Nanobody variants against a DUF473 domain-containing protein from Methanococcaceae

Target sequence: MKVVVLTGIAPEGISKLVNNHLYTFNLKNFTNIIAITSSLDIGDFVFLTEMPKEDTIPGTEGVIAQIKSLKIVTQKEKLPYNEETEYVIAKIQLEVVGYGACVEIMDSKELLPITATVKINSIYN

Starting nanobody, numbered sequentially rather than by an antibody scheme: QVQLVESGGGLVQAGGSLRLSCAASGSKIRNYDIGWYRQAPGKQRELVAAIDTDGDGTYADSVKGRFTLSRDNAKNTVYLQMNSLKPEDTAVYYCNVLSNGRYWGQGTQVTVSS

Predicted structure:
Amino acid sequence: MKVVVLTGIAPEGISKLVNNHLYTFNLKNFTNIIAITSSLDIGDFVFLTEMPKEDTIPGTEGVIAQIKSLKIVTQKEKLPYNEETEYVIAKIQLEVVGYGACVEIMDSKELLPITATVKINSIYN
Amino acid sequence: QVQLVESGGGLVQAGGSLRLSCAASGSKIRNYDIGWYRQAPGKQRELVAAIDTDGDGTYADSVKGRFTLSRDNAKNTVYLQMNSLKPEDTAVYYCNVLSNGRYWGQGTQVTVSS
Repeated sequence: MKVVVLTGIAPEGISKLVNNHLYTFNLKNFTNIIAITSSLDIGDFVFLTEMPKEDTIPGTEGVIAQIKSLKIVTQKEKLPYNEETEYVIAKIQLEVVGYGACVEIMDSKELLPITATVKINSIYN
Repeated sequence: QVQLVESGGGLVQAGGSLRLSCAASGSKIRNYDIGWYRQAPGKQRELVAAIDTDGDGTYADSVKGRFTLSRDNAKNTVYLQMNSLKPEDTAVYYCNVLSNGRYWGQGTQVTVSS
């Protein structure tokens, strides 16, 4: 199956997703936020890995999940001298579908999300 | 653009067998990974079996050893052979492509009586 890969996912979050079968991630990584805002909707499949983008290669194992809810949040942080900064958090609720491994990586651009062909090795239910 | 139609459901006694069909039109089914889903009343739709373009089948633990997927690319069809059926297999069964932006058919009702 061809899916967007969410890379660099914290191992603790993956463990909670696997154990509870449903988990909401707060993602700050720019590549993942681009994927979520430009390529993904509720009901879509994603492939999750703790591996960073550059280490996501054929044979990389991960979790196949379905998007149950999706929210983009802007957060403000106050800096010295009355300055402010804003940053974006993607809140994405995922439900486990199964587990698989990358077969083919379709990464052509440095800062853009990976799309991969993933083989399903097991189905959760 | 691929359109999938489910058929082959019915009423069967526990321990019986049914073969479901997923017939494709508008495109060649050989190009798609196909999933079979089921939805019992009051439950969420769940993936129970998947077949890749190489013909390799993957099964949920609840159906493993009882359900078998196959492809007939000449007939543009995927089959789900269901054996040793149990009352808990009672559901509407759907086939679909394993991709984003999916469209759902009406499904086919499977009812397993004790």

All structures and binding outcomes here were computed, and none was tested experimentally.

1. The first variant carried D to V at position 52 and L to F at position 98. Binder D52 had formed a salt bridge with target K119, and L98 had rested against target M1. Put simply, the pair made predicted binding far weaker. No reliable pose emerged; lost charge pairing or crowding by the ring may have been responsible.

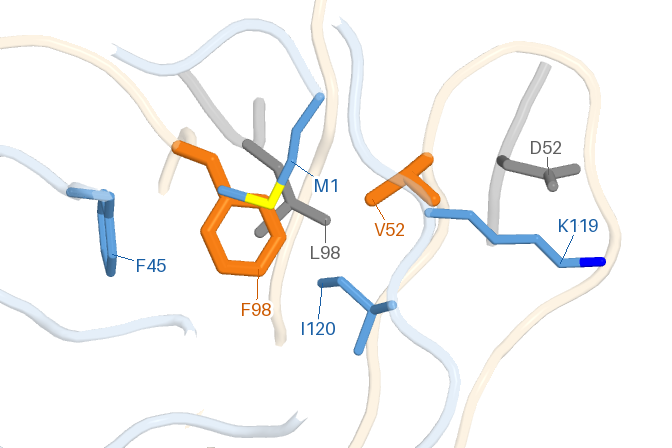
D52V and L98F near target M1, F45, K119 and I120, with old side chains gray, new ones orange and target residues blue. Each close-up shows one of several predicted models, with close polar atoms joined by dashes; the description keeps to bonds found in a majority of the models.

2. This variant combined D to R at position 56, G to K at 101 and R to M at 102. The original residues had, respectively, paired with target K119, grazed target D44 and leaned on target F45. It seemed to bind far less strongly than the incumbent in the prediction. Its placement was uncertain, although arginine would plausibly repel the lysine that aspartate had attracted.

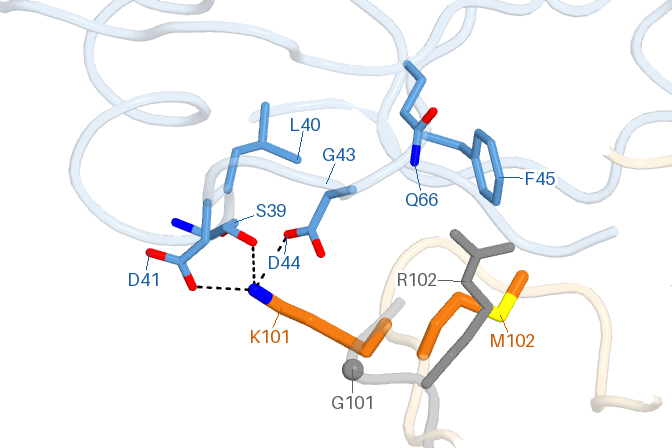
G101K and R102M near target D41, G43, D44 and F45.

3. The mutation S to G at position 99 removed a CDR3 side chain from a residue that had only brushed target F45. The result was an improvement in predicted binding, and the variant became the incumbent. Binder G99 and G101 formed backbone-to-backbone hydrogen bonds with target F45 and G43, while L47 lost its bond to target N125. Glycine probably let the loop lie close along the target strand.

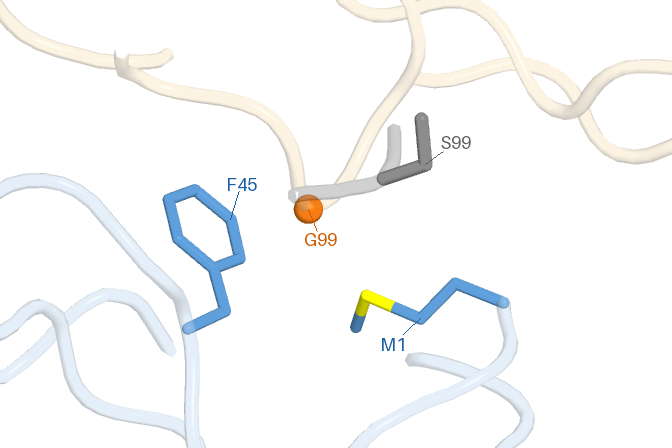
S99G near target M1 and F45.

4. Next came R to E at position 30, D to H at 52 and G to I at 101. Binder R30 had no persistent contact, D52 paired with target K119, and G101 bonded to the target G43 backbone. Predicted affinity fell far below the incumbent's. H52 lay against target K119, which gained a salt bridge from binder D54, and I101 lay against target G43 and F45. The backbone bonds from positions 99 and 101 disappeared, suggesting disrupted strand pairing.

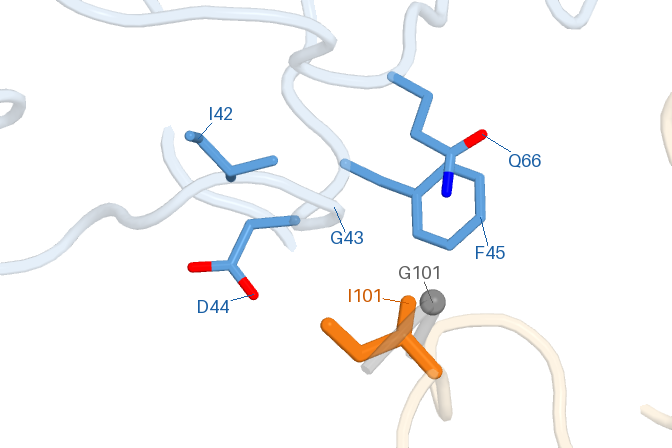
G101I near target G43, D44 and F45.

5. This variant carried just R to E at position 30, which lacked a stable contact, and G to I at 101, which had bonded to target G43. It was predicted to bind far worse, with no dependable pose. Histidine at 52 was thus unnecessary for such a loss, but the remaining mutations could not be told apart.

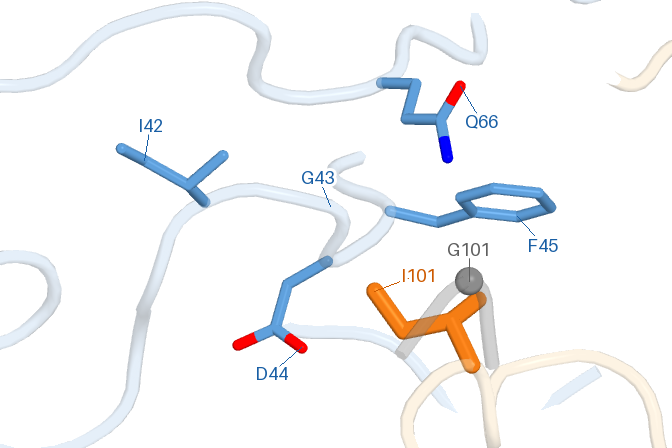
G101I near target I42, G43, F45 and Q66.

6. The mutations were A to Y at position 50, T to L at 58 and G to W at 99. Binder A50 had skimmed target I120 and I123, T58 had bonded to the target I120 backbone and touched S122 and I123, and G99 had paired with target F45. The combination was expected to weaken the complex greatly. No clear arrangement emerged; leucine lacks threonine's hydroxyl, and the large rings may not have fitted.

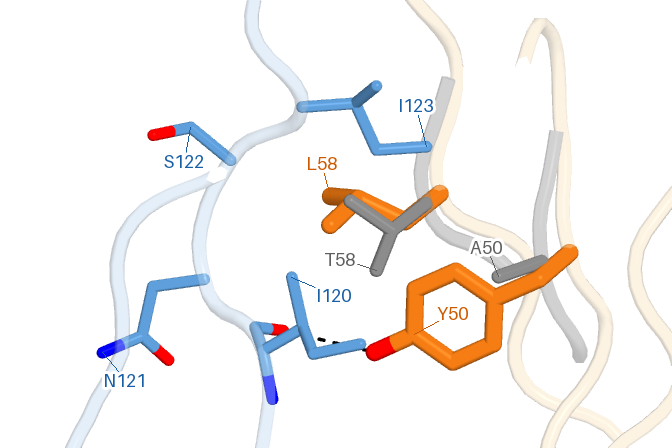
T58L and A50Y near target I120, S122 and I123.

7. Here D to K at position 52 replaced a partner of target K119, and N to H at 100 replaced a residue in faint contact with target G43. Together they made the modelled binder hold far less tightly. The pose was unresolved, though repulsion between the lysines was a plausible cause.

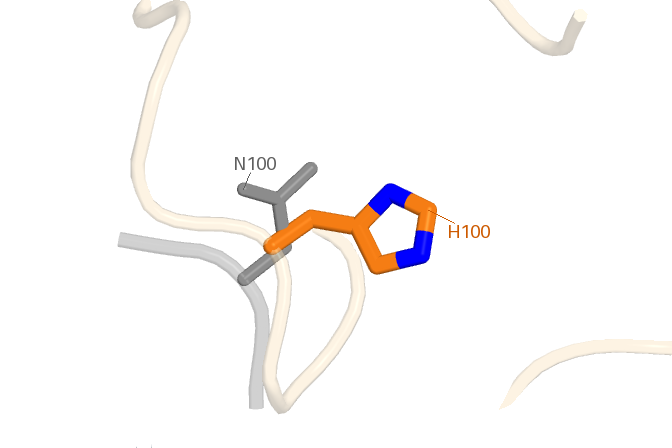
N100H laid onto the earlier design's pose, with no target residue close enough to draw.

8. This variant joined N to D at position 31, A to T at 50 and N to K at 100. Binder N31 had no lasting contact, A50 grazed target I120 and I123, and N100 grazed target G43. It was predicted to bind more strongly and became the incumbent. T50 settled against target I123, K100 brushed target S39, G43 and D44, and the G101 backbone bonded to target D44. D31 stayed unengaged, and some framework contacts lapsed. Fuller packing and a positive charge near target D44 may both have helped.

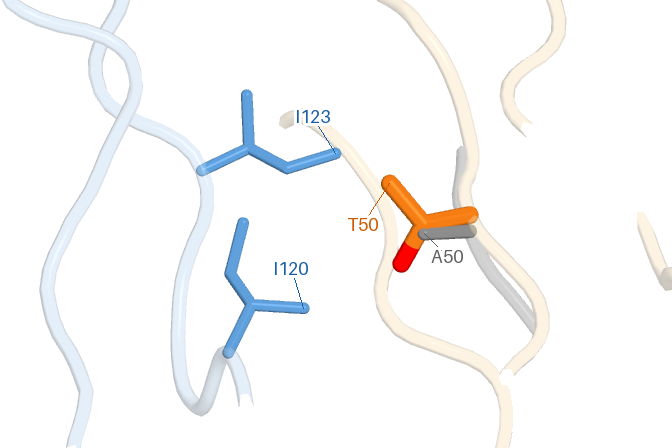
A50T near target I120 and I123.

9. The mutation G to W at position 99 was tested alone, where glycine had paired with the target F45 backbone. The result was a large loss of predicted binding. Tryptophan touched target K2, V3, V4 and T115, but that backbone bond vanished, as did the packing of binder L98 on target F45 and T50 on target I123. The ring probably pushed the loop off the strand.

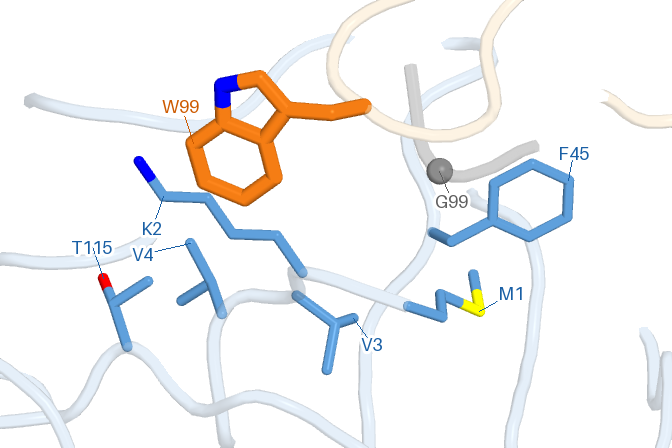
G99W near target K2, V3, V4, F45 and T115.

10. The next variant carried D to H at position 52 and G to I at 101. Binder D52 had paired with target K119, and the G101 backbone with target G43 and D44. Predicted affinity increased, making this the incumbent. H52 rested on target K119 while binder D54 took up a salt bridge to it. I101 kept the bond to target G43 and covered F45, and binder R102 bonded to the target I42 backbone. Both mutations had appeared in variant 4, so their value apparently depended on omitting the mutation at 30, on those inherited from variant 8, or both.

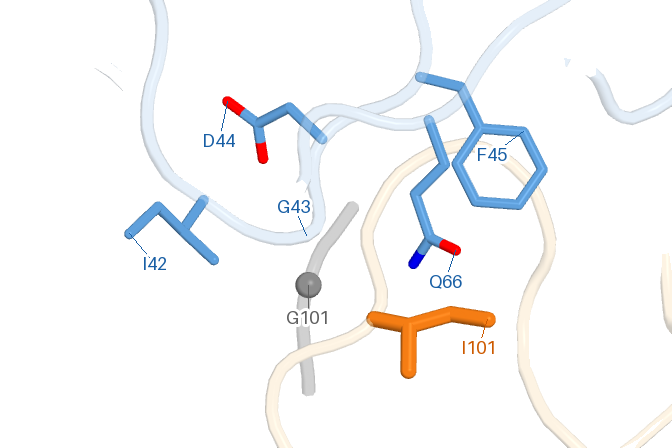
G101I near target I42, G43, D44 and F45.

11. The mutations were D to M at position 33, Y to F at 59 and G to E at 99. Binder D33 had bonded to the target M1 backbone, Y59 had skimmed target I123, and G99 had paired with target F45. The variant was predicted to bind far worse and could not be placed reliably. Methionine cannot reproduce aspartate's hydrogen bond, and glutamate may have obstructed the strand pairing.

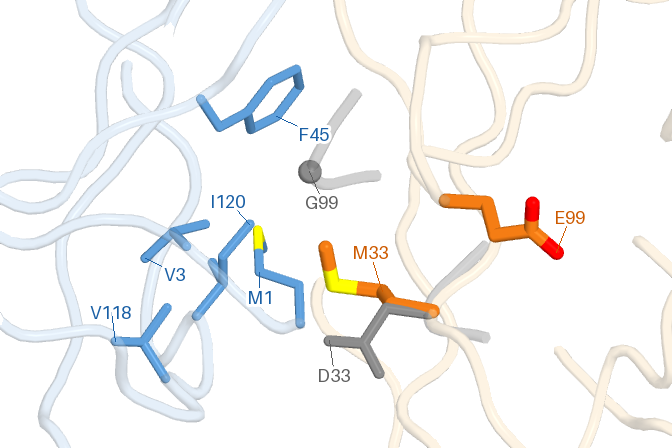
D33M and G99E laid onto the earlier design's pose, near target M1, V3 and F45.

12. This variant combined K to S at position 28 with the reversions H to D at 52 and I to G at 101. Binder K28 had no regular partner, H52 touched target K119, and I101 engaged target G43 and F45. The change was expected to weaken the complex. D52 regained its salt bridge, but binder D54 and R102 lost theirs to target K119 and D44, and G101 only grazed target G43 and Q66. This supported the pairing of H52 and I101 without isolating either.

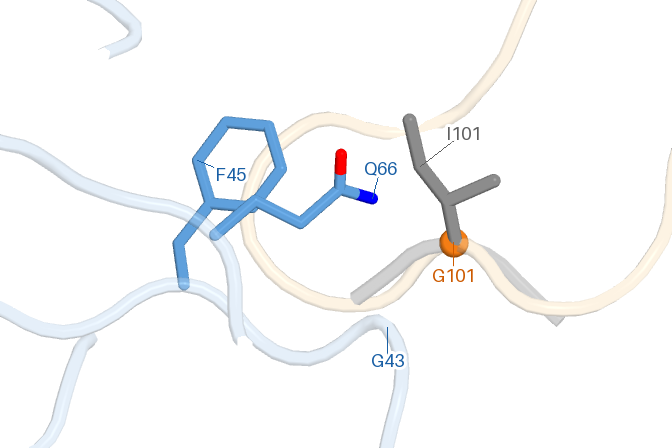
I101G near target G43, F45 and Q66.

13. Here L to V at position 98 accompanied R to T at 102. Binder L98 had contacted target M1 and F45, while R102 had bonded to the target I42 backbone and paired with D44. Put simply, predicted binding became far weaker. Valine kept both partners, but threonine had none, and binder T50 left target I123. Although binder K100 now paired with target D44, the loss of arginine's reach seemed the likelier cause.

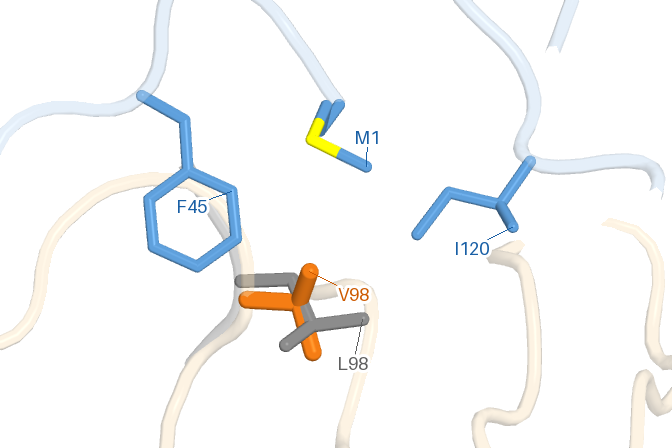
L98V near target M1, F45 and I120.

14. The mutations D to E at position 54 and R to K at 102 preserved charge where the binder had engaged target K119, and target I42 and D44, respectively. In the prediction, the variant bound far less strongly than the incumbent. No trustworthy pose resulted, suggesting that side-chain length or hydrogen-bonding geometry mattered as well as charge.

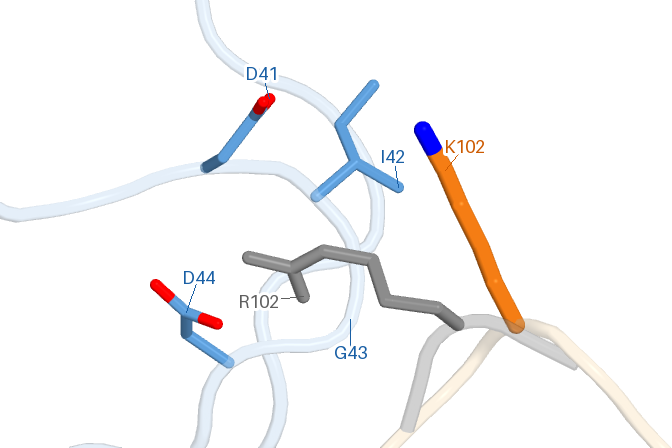
R102K laid onto the earlier design's pose, near target I42, G43 and D44.

15. The single mutation K to R at position 100 altered a residue lightly touching target G43, D44 and F45. The result was a large loss of predicted binding, without a credible pose. Those faint contacts did not explain so strong an effect.

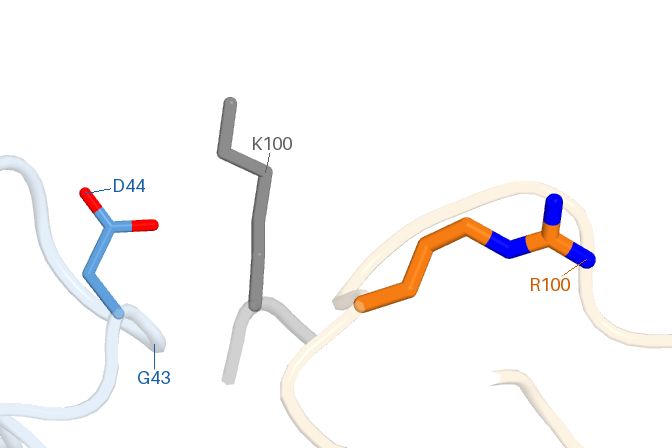
K100R near target G43 and D44.

16. This variant carried D to P at position 33, Y to Q at 59 and I to F at 101. Binder D33 had bonded to target M1, Y59 had grazed target I123, and I101 had engaged target G43 and F45. Predicted affinity dropped sharply. Proline touched target M1 without a hydrogen bond, and Q59 remained marginal. F101 lay on target G43 and bonded through its backbone to D44, but lost the G43 bond and F45 packing. Anchoring probably suffered in both CDR1 and CDR3.

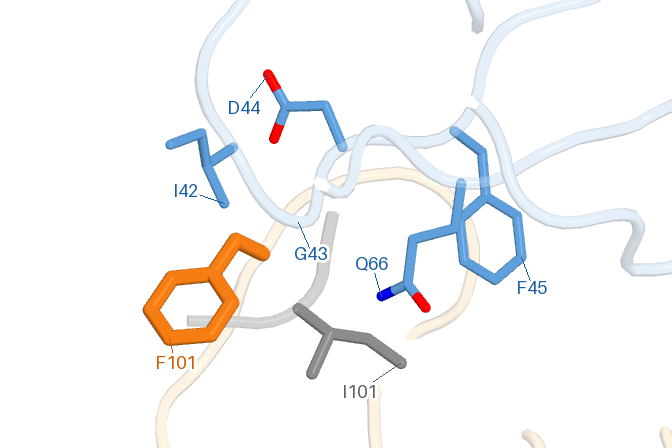
I101F near target G43, D44 and F45.

17. The mutations were D to W at position 33, T to Y at 58 and I to N at 101. Binder D33 and T58 had bonded to the backbone of target M1 and I120, and I101 had engaged target G43 and F45. The variant was predicted to bind far worse, with no settled pose. The aromatic rings may have crowded sites suited to short polar groups, and asparagine offered little hydrophobic cover.

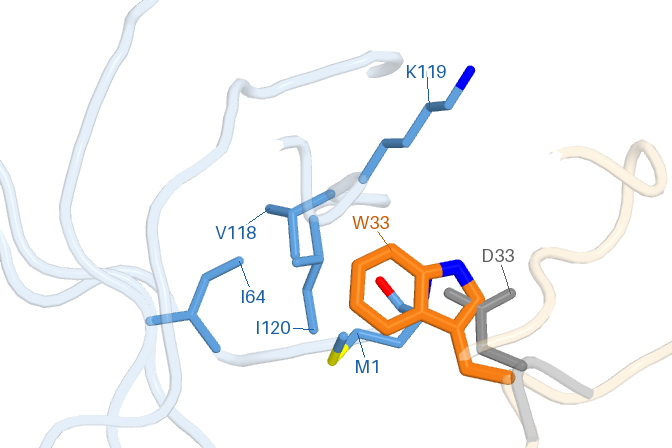
D33W laid onto the earlier design's pose, near target M1, V118 and I120.

The best design overall was variant 10, which had a confidently modelled interface and far better predicted binding than the start. It retained S to G at position 99, N to D at 31, A to T at 50, N to K at 100, D to H at 52 and G to I at 101.

Final sequence: QVQLVESGGGLVQAGGSLRLSCAASGSKIRDYDIGWYRQAPGKQRELVATIHTDGDGTYADSVKGRFTLSRDNAKNTVYLQMNSLKPEDTAVYYCNVLGKIRYWGQGTQVTVSS

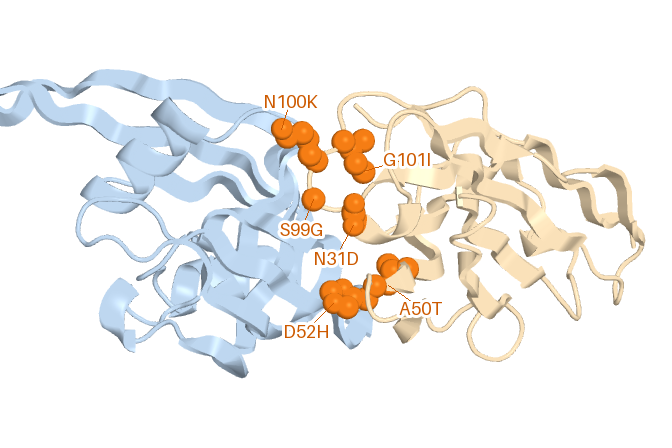
The whole final complex, with the target pale blue, the binder pale orange and side chains differing from the start as orange spheres.

The predictions favored a CDR3 paired with the target strand from G43 to F45. This called for glycine at binder position 99, hydrophobic L98 and I101 against target F45, lysine at 100, and R102 reaching target I42 and D44. Around target K119, they favored binder aspartates at 54 and 56 with histidine at 52. Short polar D33 and T58 bonded to the backbone of target M1 and I120, while binder L47, T50 and T58 covered target I123 and binder D61 engaged target N125.

The clearest changes to avoid were tryptophan at binder position 99 and arginine at 100, each tested alone. Evidence from combined mutations also disfavored positive charges facing target K119, bulky replacements at binder positions 33, 50 and 58, and replacing binder R102.